The target is a bacterial DUF4287 domain-containing protein.

Target sequence: MSFQAYLNTIKSKTGKGPQDFRKQAEEKGLTQNGELKSSTKAGDIVKWLKDDYELGHGHAMAIYALLKGIKNEDSE

Starting minibinder: DKQMQKFFKFFKELFESFFGEDDFSAEQILFFIEFYDQLSPEQREQLDEQMDEYFEKKDDNPEVYKRMIKFLKKIEKSLA

Structure prediction before any mutation:
């Protein structure tokens, strides 16, 4: 499954896309200037996404990869 | 096999890092995403439940880690 397919599944489940998650992460203080703070751990992202969207750990880690800048909307 | 050694190495590091001070490396994150993609929907649900239990109970129940490792070995065999 491509990273784009991961994002499509997340969009289908939550109604939210990459920019929505980037905005919410900033609003929650998990990122600053679009970058994950050093204080933000993967577990924080997983908990946020499970609490708000009931996302499983794999989908949550995909969003973590997005926020970390390892992957983006154009990634395979 | 090389992929099996890499698989167990990353899962051991994954659990040690989820609640540690260190963040996950890019390699660990991408490995977990690729692993999760190989699972059936039922296996994904089981993994999610095991990880949730681990995060909730690890301080009170040292056997939770051992159950997670047994579960991962079972999953690995089913994917082989």
């Amino acid at each position: 499954m491509s990273f784009q397919a991961y994002l499509n599944t997340i969009k289908s489940k939550t109604g939210k896309g990459p920019q929505d998650f980037r905005k919410q992460a900033e609003e929650k203080g998990l990122t600053q200037n679009g970058e994950l703070k050093s204080s933000t751990k993967a577990g924080d992202i997983v908990k946020w996404l499970k609490d708000d969207y009931e996302l499983g750990h794999g989908h949550a880690m995909a969003i973590y990869a997005l926020l970390k800048g390892i992957k983006n909307e154009d990634s395979e | 096999d090389k992929q099996m050694q890499k698989f167990f190495k990353f899962f051991k590091e994954l659990f040690e890092s989820f609640f540690g001070e260190d963040d996950f490396s890019a390699e660990q994150i991408l490995f977990f995403i690729e692993f999760y993609d190989q699972l059936s929907p039922e296996q994904r649900e089981q993994l999610d439940e095991q990880m949730d239990e681990y995060f909730e109970k690890k301080d009170d129940n040292p056997e939770v880690y051992k159950r997670m490792i047994k579960f991962l070995k079972k999953i690995e065999k089913s994917l082989a």

Every structure and binding outcome here comes from computational prediction, and none has been measured.

Design 1. How does the binder fare with F18->W, A26->H and F55->M? F18 in helix 1 rests on target A42 and G43, A26 in helix 2 on target I70, and F55 in helix 3 on target H57.

Result: The set is predicted to be tolerated, with no clear change, so the starting design remains the parent. W18 shifts to target V46 and M61, H26 keeps target I70, and M55 only grazes target H57. Position 55 may not need its ring.

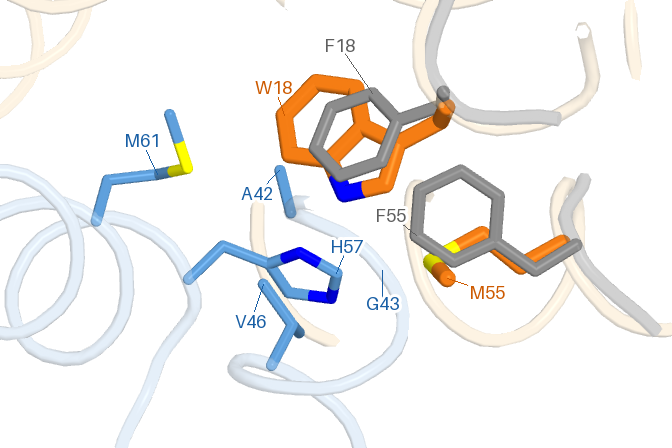
F18->W and F55->M near target A42, G43, V46, H57 and M61, with old side chains gray, new ones orange and target residues blue. Only one of the repeated predictions is pictured each time, with dashes for its possible hydrogen bonds; the discussion ignores those that don't recur across predictions.

Design 2. What follows from E21->D, I33->P and D48->R? Loop residue E21 brushes target K41. I33 in helix 2 contacts target Y6, M61 and A62, and its backbone hydrogen-bonds to Y6. D48 in helix 3 lies against target G56 and hydrogen-bonds to the target H57 backbone.

Result: These mutations are predicted to be severely damaging and are dropped. No reliable complex emerges. Proline probably distorts helix 2, and the charge reversal at 48 may contribute.

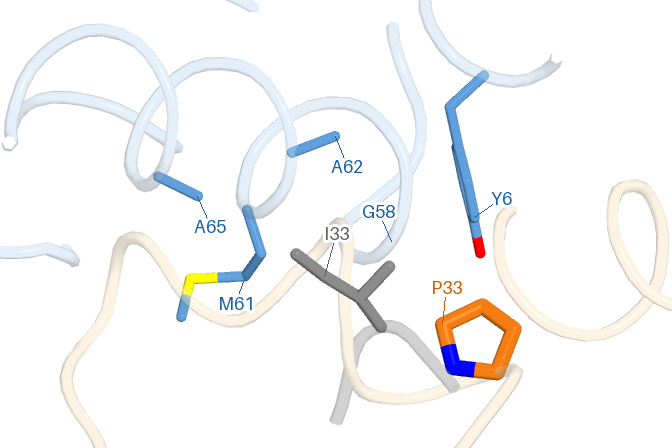
I33->P laid onto the parent's pose, near target Y6, M61 and A62.

Design 3. What about D23->E, F32->Y and D52->E? Loop residue D23 hydrogen-bonds to target Y64 and pairs with target K68. F32 in helix 2 covers target H57, G58 and M61, while D52 in helix 3 forms a salt bridge with target K50.

Result: The combination is predicted to be damaging, and the parent stays. The binder's placement becomes uncertain. Burying tyrosine's hydroxyl could be costly, but the longer acids cannot be ruled out.

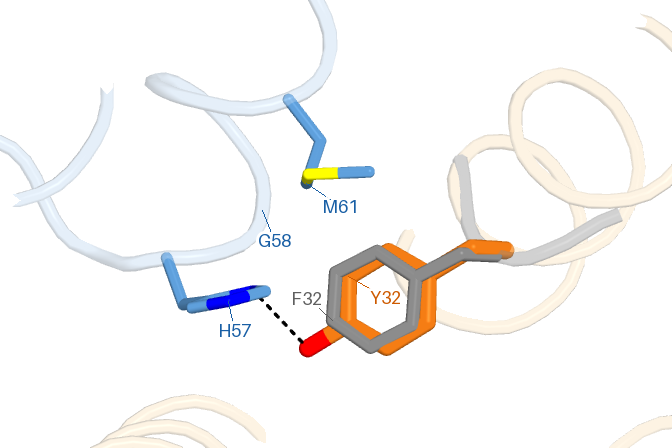
F32->Y near target H57, G58 and M61.

Design 4. Suppose D23->E comes with D37->E and D48->N? D23 and D48 have the contacts just described. D37 in helix 2 touches target M1 and Y6 and hydrogen-bonds to both.

Result: A heavily damaging effect is predicted, so nothing is kept. There is no dependable pose to inspect. Removing the charge at 48 or lengthening the acid at 37 might upset their hydrogen bonds.

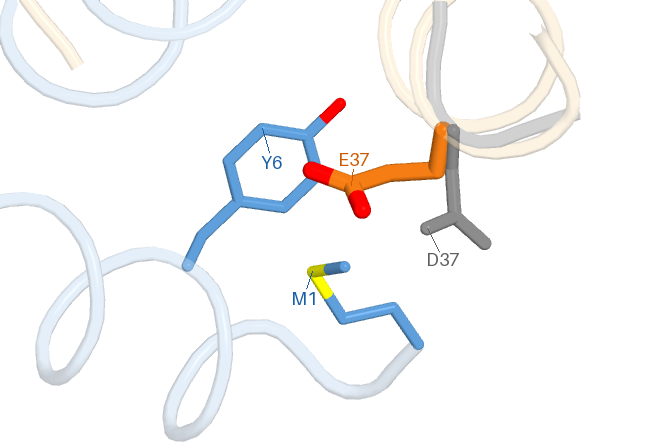
D37->E laid onto the parent's pose, near target M1 and Y6.

Design 5. How do A26->K, I33->L and E34->D play out in helix 2? A26 touches target I70, I33 sits among target Y6, M61 and A62, and E34 has no lasting target contact.

Result: Together they are predicted to be advantageous, and this design becomes the parent. K26 and L33 keep the same partners, D34 stays clear, and binder L30 and D37 lose some packing. The contacts do not explain the gain, though leucine and lysine both suit a helix.

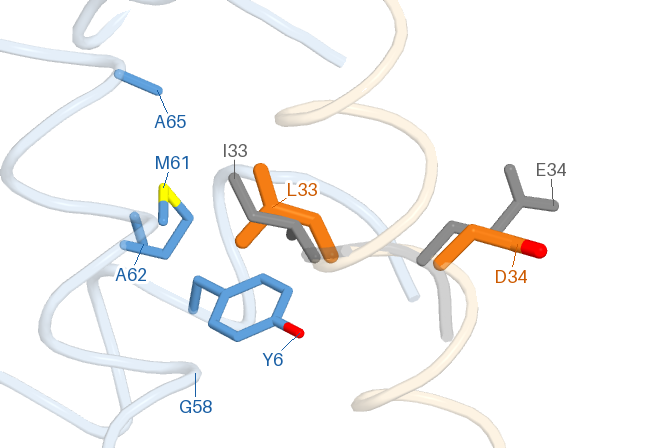
I33->L and E34->D, with target Y6, M61 and A62.

Design 6. What do K26->M, D37->T and D52->N do? K26 lies on target I70, D37 hydrogen-bonds to the target M1 backbone, and D52 pairs with target K50 and hydrogen-bonds to target H57.

Result: They are predicted to be damaging and are set aside. M26 retains target I70, T37 touches target M1 and Y6, and N52 touches target K50. The salt bridge and both hydrogen bonds vanish, a plausible cost.

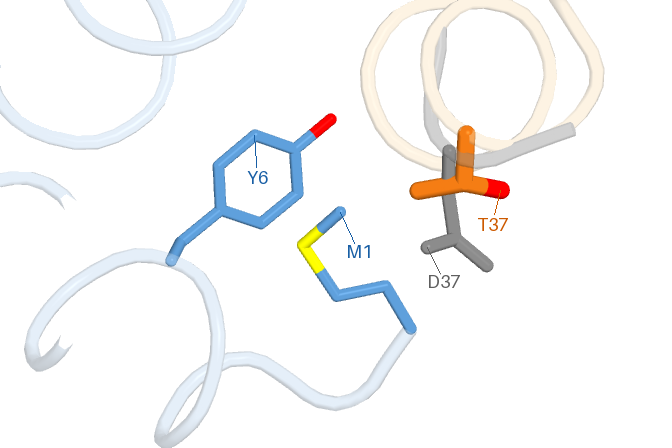
D37->T beside target M1 and Y6.

Design 7. What happens with R44->F, D48->K and M51->Y in helix 3? R44 skims target M1, D48 meets target G56 and H57, and M51 leans on target H57.

Result: This trio is predicted to be strongly damaging, leaving the parent in place. No convincing pose forms. Like arginine, lysine at 48 cannot accept a hydrogen bond from the target backbone, although the added rings may also interfere.

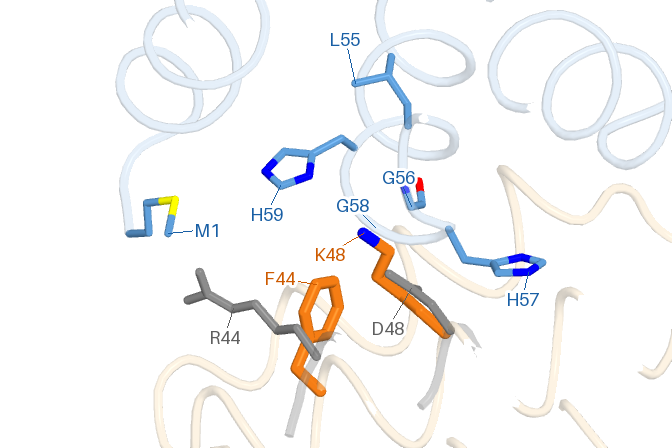
D48->K and R44->F laid onto the parent's pose, near target M1, G56 and H57.

Design 8. Where do E21->W, L33->F and D37->M lead? The E21 backbone hydrogen-bonds to target K41, L33 nestles against target Y6, M61 and A62, and D37 bonds to target M1.

Result: The mutations are predicted to be very damaging and are discarded. The complex cannot be modelled reliably. Phenylalanine may crowd the site at 33, and methionine gives up the polar group at 37.

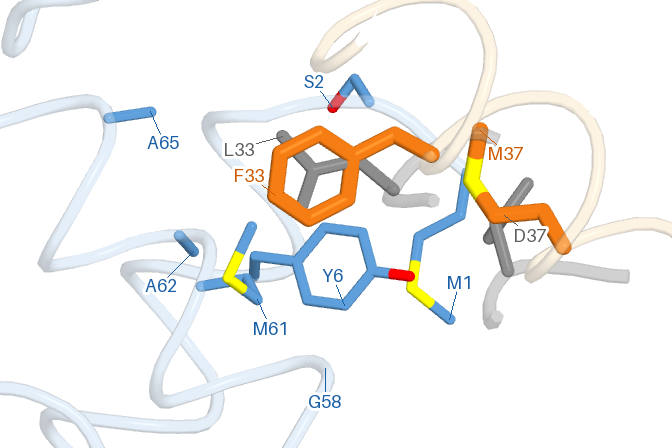
L33->F and D37->M near target M1, Y6, M61 and A62.

Design 9. How does the binder respond to D23->E, D48->E and F55->E? D23 engages target Y64 and K68, D48 target G56 and H57, and F55 target H57.

Result: The change is predicted to be tolerated, about level with the parent, which stays. E23 merely grazes target K68 and E55 leaves the interface, suggesting that neither old contact is essential. E48 keeps the backbone bond and adds a hydrogen bond to target H57, which may offset the losses.

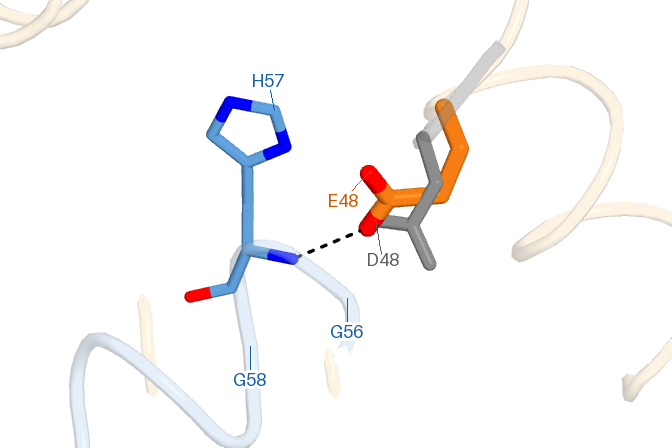
D48->E beside target G56, H57 and G58.

Design 10. What if F55->E accompanies L14->F and F24->L? F55 touches target H57, L14 in helix 1 has no regular target partner, and loop residue F24 contacts target A42, M61 and Y64.

Result: This set is predicted to be highly advantageous and gives the new parent. L24 keeps target A42 and M61, F14 brushes target M61, and E55 makes no stable contact. Binder F18 gains packing against target A42, G43 and V46. Rearranged bulk may seat this hydrophobic cluster better, though no single mutation can claim the credit.

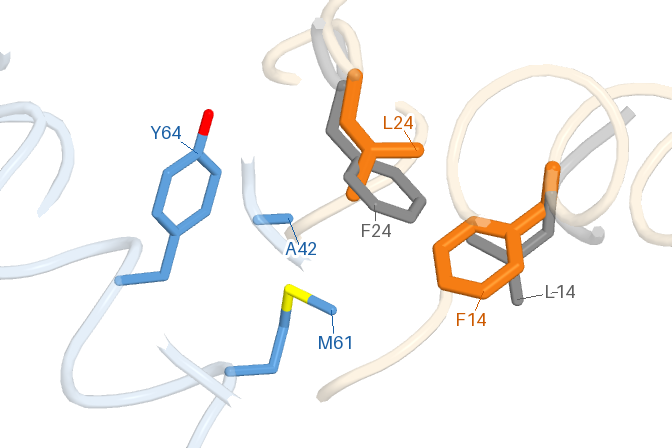
F24->L and L14->F near target A42, M61 and Y64.

Design 11. What comes of D37->Q, D48->E and Q50->L? D37 hydrogen-bonds to target M1 and Y6, D48 to target H57, and Q50 in helix 3 has no steady partner on the target.

Result: The prediction is that they are damaging, so the parent holds. Q37 touches target M1 and Y6 and bonds to the target S2 backbone, E48 preserves the bonds to target H57, and L50 stays clear. These contacts offer no evident cause.

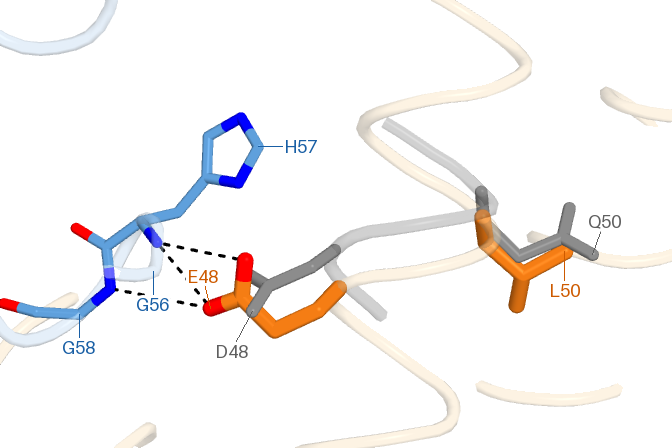
D48->E and Q50->L, with target G56, H57 and G58.

Design 12. How about E13->Q, D23->E and I29->V? E13 in helix 1 makes no lasting target contact, D23 now pairs with target K41, and I29 in helix 2 meets target M61, Y64 and K68.

Result: They are predicted to be tolerated, with no real difference, and are not adopted. Q13 remains uninvolved, E23 switches to target K68, and V29 contacts target M61, Y64, A65 and I70. The loop acid seems able to use either lysine.

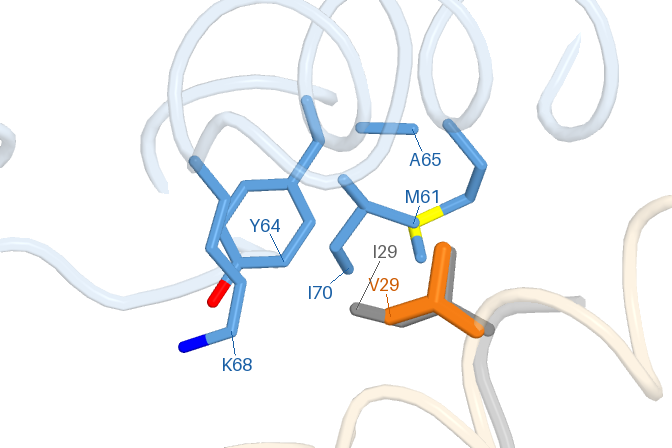
I29->V among target M61, Y64, A65, K68 and I70.

Design 13. What is the effect of F18->R, L24->R and D37->N? F18 spans target A42, G43, V46, H57 and M61, L24 shares target A42 and M61, and D37 bonds to target M1 and Y6.

Result: A damaging effect is predicted, and the parent is retained. Neither arginine holds on to the target, and N37 touches target M1 and Y6 without hydrogen bonds. Binder F10 and F14 pick up some of the packing. Charged side chains probably suit this nonpolar patch poorly.

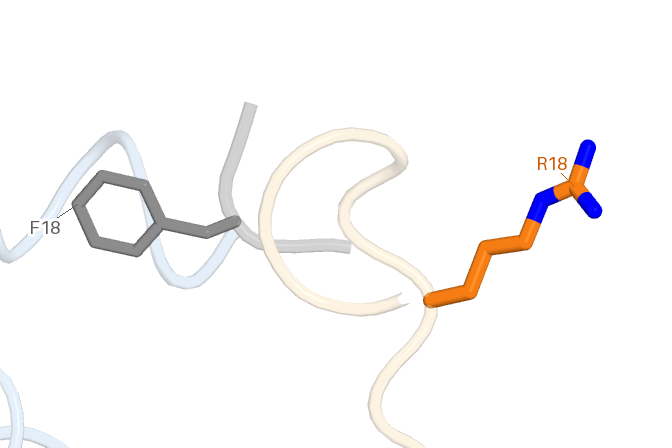
F18->R, with the parent laid onto the new pose and no target residue close enough to draw.

Design 14. How do I29->A, L33->W and D37->F fare? I29 contacts target M61, Y64 and K68, L33 target Y6, M61 and A62, and D37 target M1 and Y6.

Result: They are predicted to be severely damaging and are rejected. Both rings reach target F3 and spread over its neighbours, but A29 scarcely meets the target, and binder F32 and D48 lose interactions with target H57. The extra bulk may push the binder out of position.

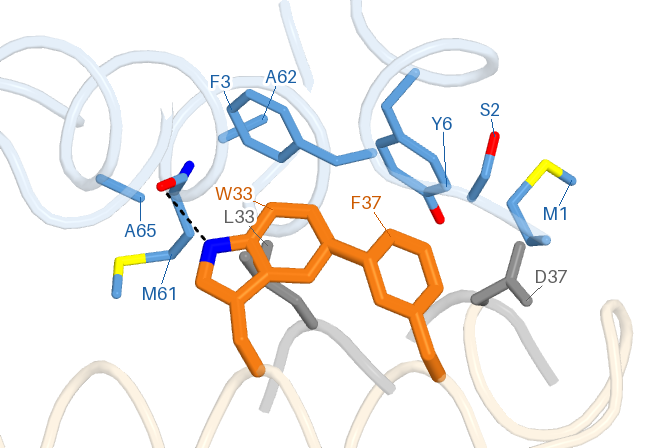
L33->W and D37->F near target M1, F3, Y6, M61 and A62.

Design 15. What do D1->S, M4->V and D37->Q bring? Binder D1 and M4, at the N-terminus, have no steady target contact, while D37 bonds to target M1 and Y6.

Result: The set is predicted to be advantageous and becomes the parent. S1 and V4 stay off the interface, and Q37 touches target M1 and Y6 while bonding to the target S2 backbone. Q37 does the same in design 11, so the accompanying mutations evidently matter.

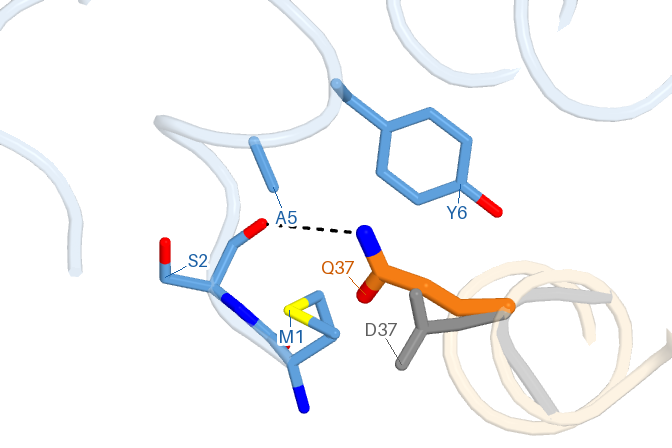
D37->Q near target M1, S2, A5 and Y6.

Design 16. What follows from I29->V, D48->E and S78->E? I29 lies on target Y64 and K68, D48 engages target G56 and H57, and S78 in helix 4 is off the interface.

Result: This combination is predicted to be damaging and is not kept. V29 trades target K68 for M61, A65 and I70, E48 keeps the same partners, and E78 gains none. The contacts leave the decline unexplained.

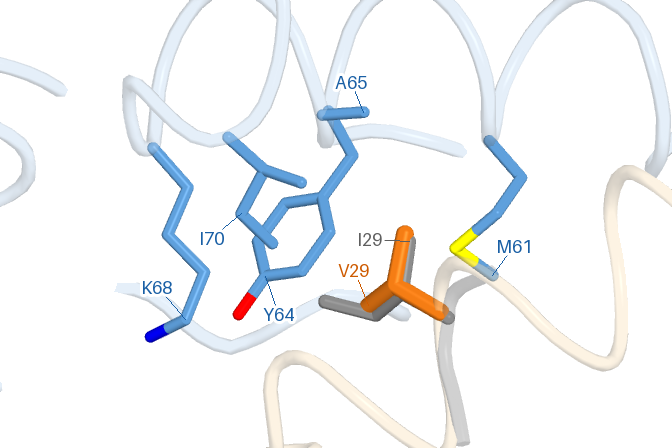
I29->V beside target M61, Y64, A65, K68 and I70.

Design 15 is the best overall, with a confidently modelled interface and a large predicted improvement over the start. It carries D1->S, M4->V, L14->F, F24->L, A26->K, I33->L, E34->D, D37->Q and F55->E.

Final sequence: SKQVQKFFKFFKEFFESFFGEDDLSKEQILFFLDFYQQLSPEQREQLDEQMDEYEEKKDDNPEVYKRMIKFLKKIEKSLA

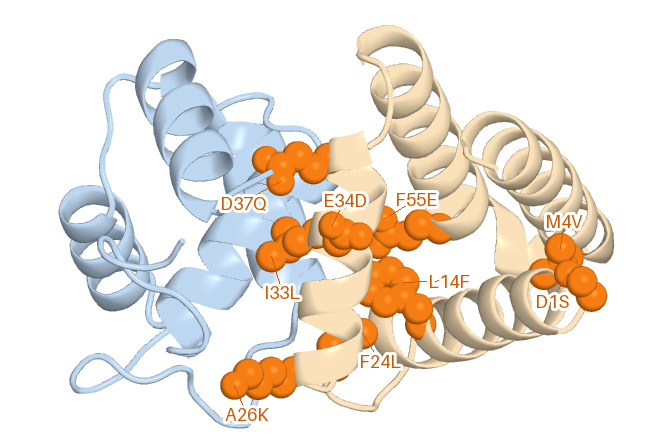
The final complex, with the target pale blue, the binder pale orange and side chains that differ from the start as orange spheres.

The predictions favor a hydrophobic cluster around target M61: an aromatic at binder position 18, leucine at 24, phenylalanine at 32 and a medium aliphatic side chain at 33. Binder I29 covers target Y64 and K68, Y36 lies against target Y6, H57 and G58, and M51 also supports target H57.

Around this core, they favor aspartate at binder 48 to hydrogen-bond with target H57, acids at 23 and 52 to meet target lysines, and a hydrogen-bonding side chain such as glutamine or aspartate at 37. Positions 26 and 55 are more permissive.

Although every mutation is judged in company, the predictions advise against proline or large rings at binder 33, arginine at 18 and 24, nonpolar residues at 37, and positive charge at 48.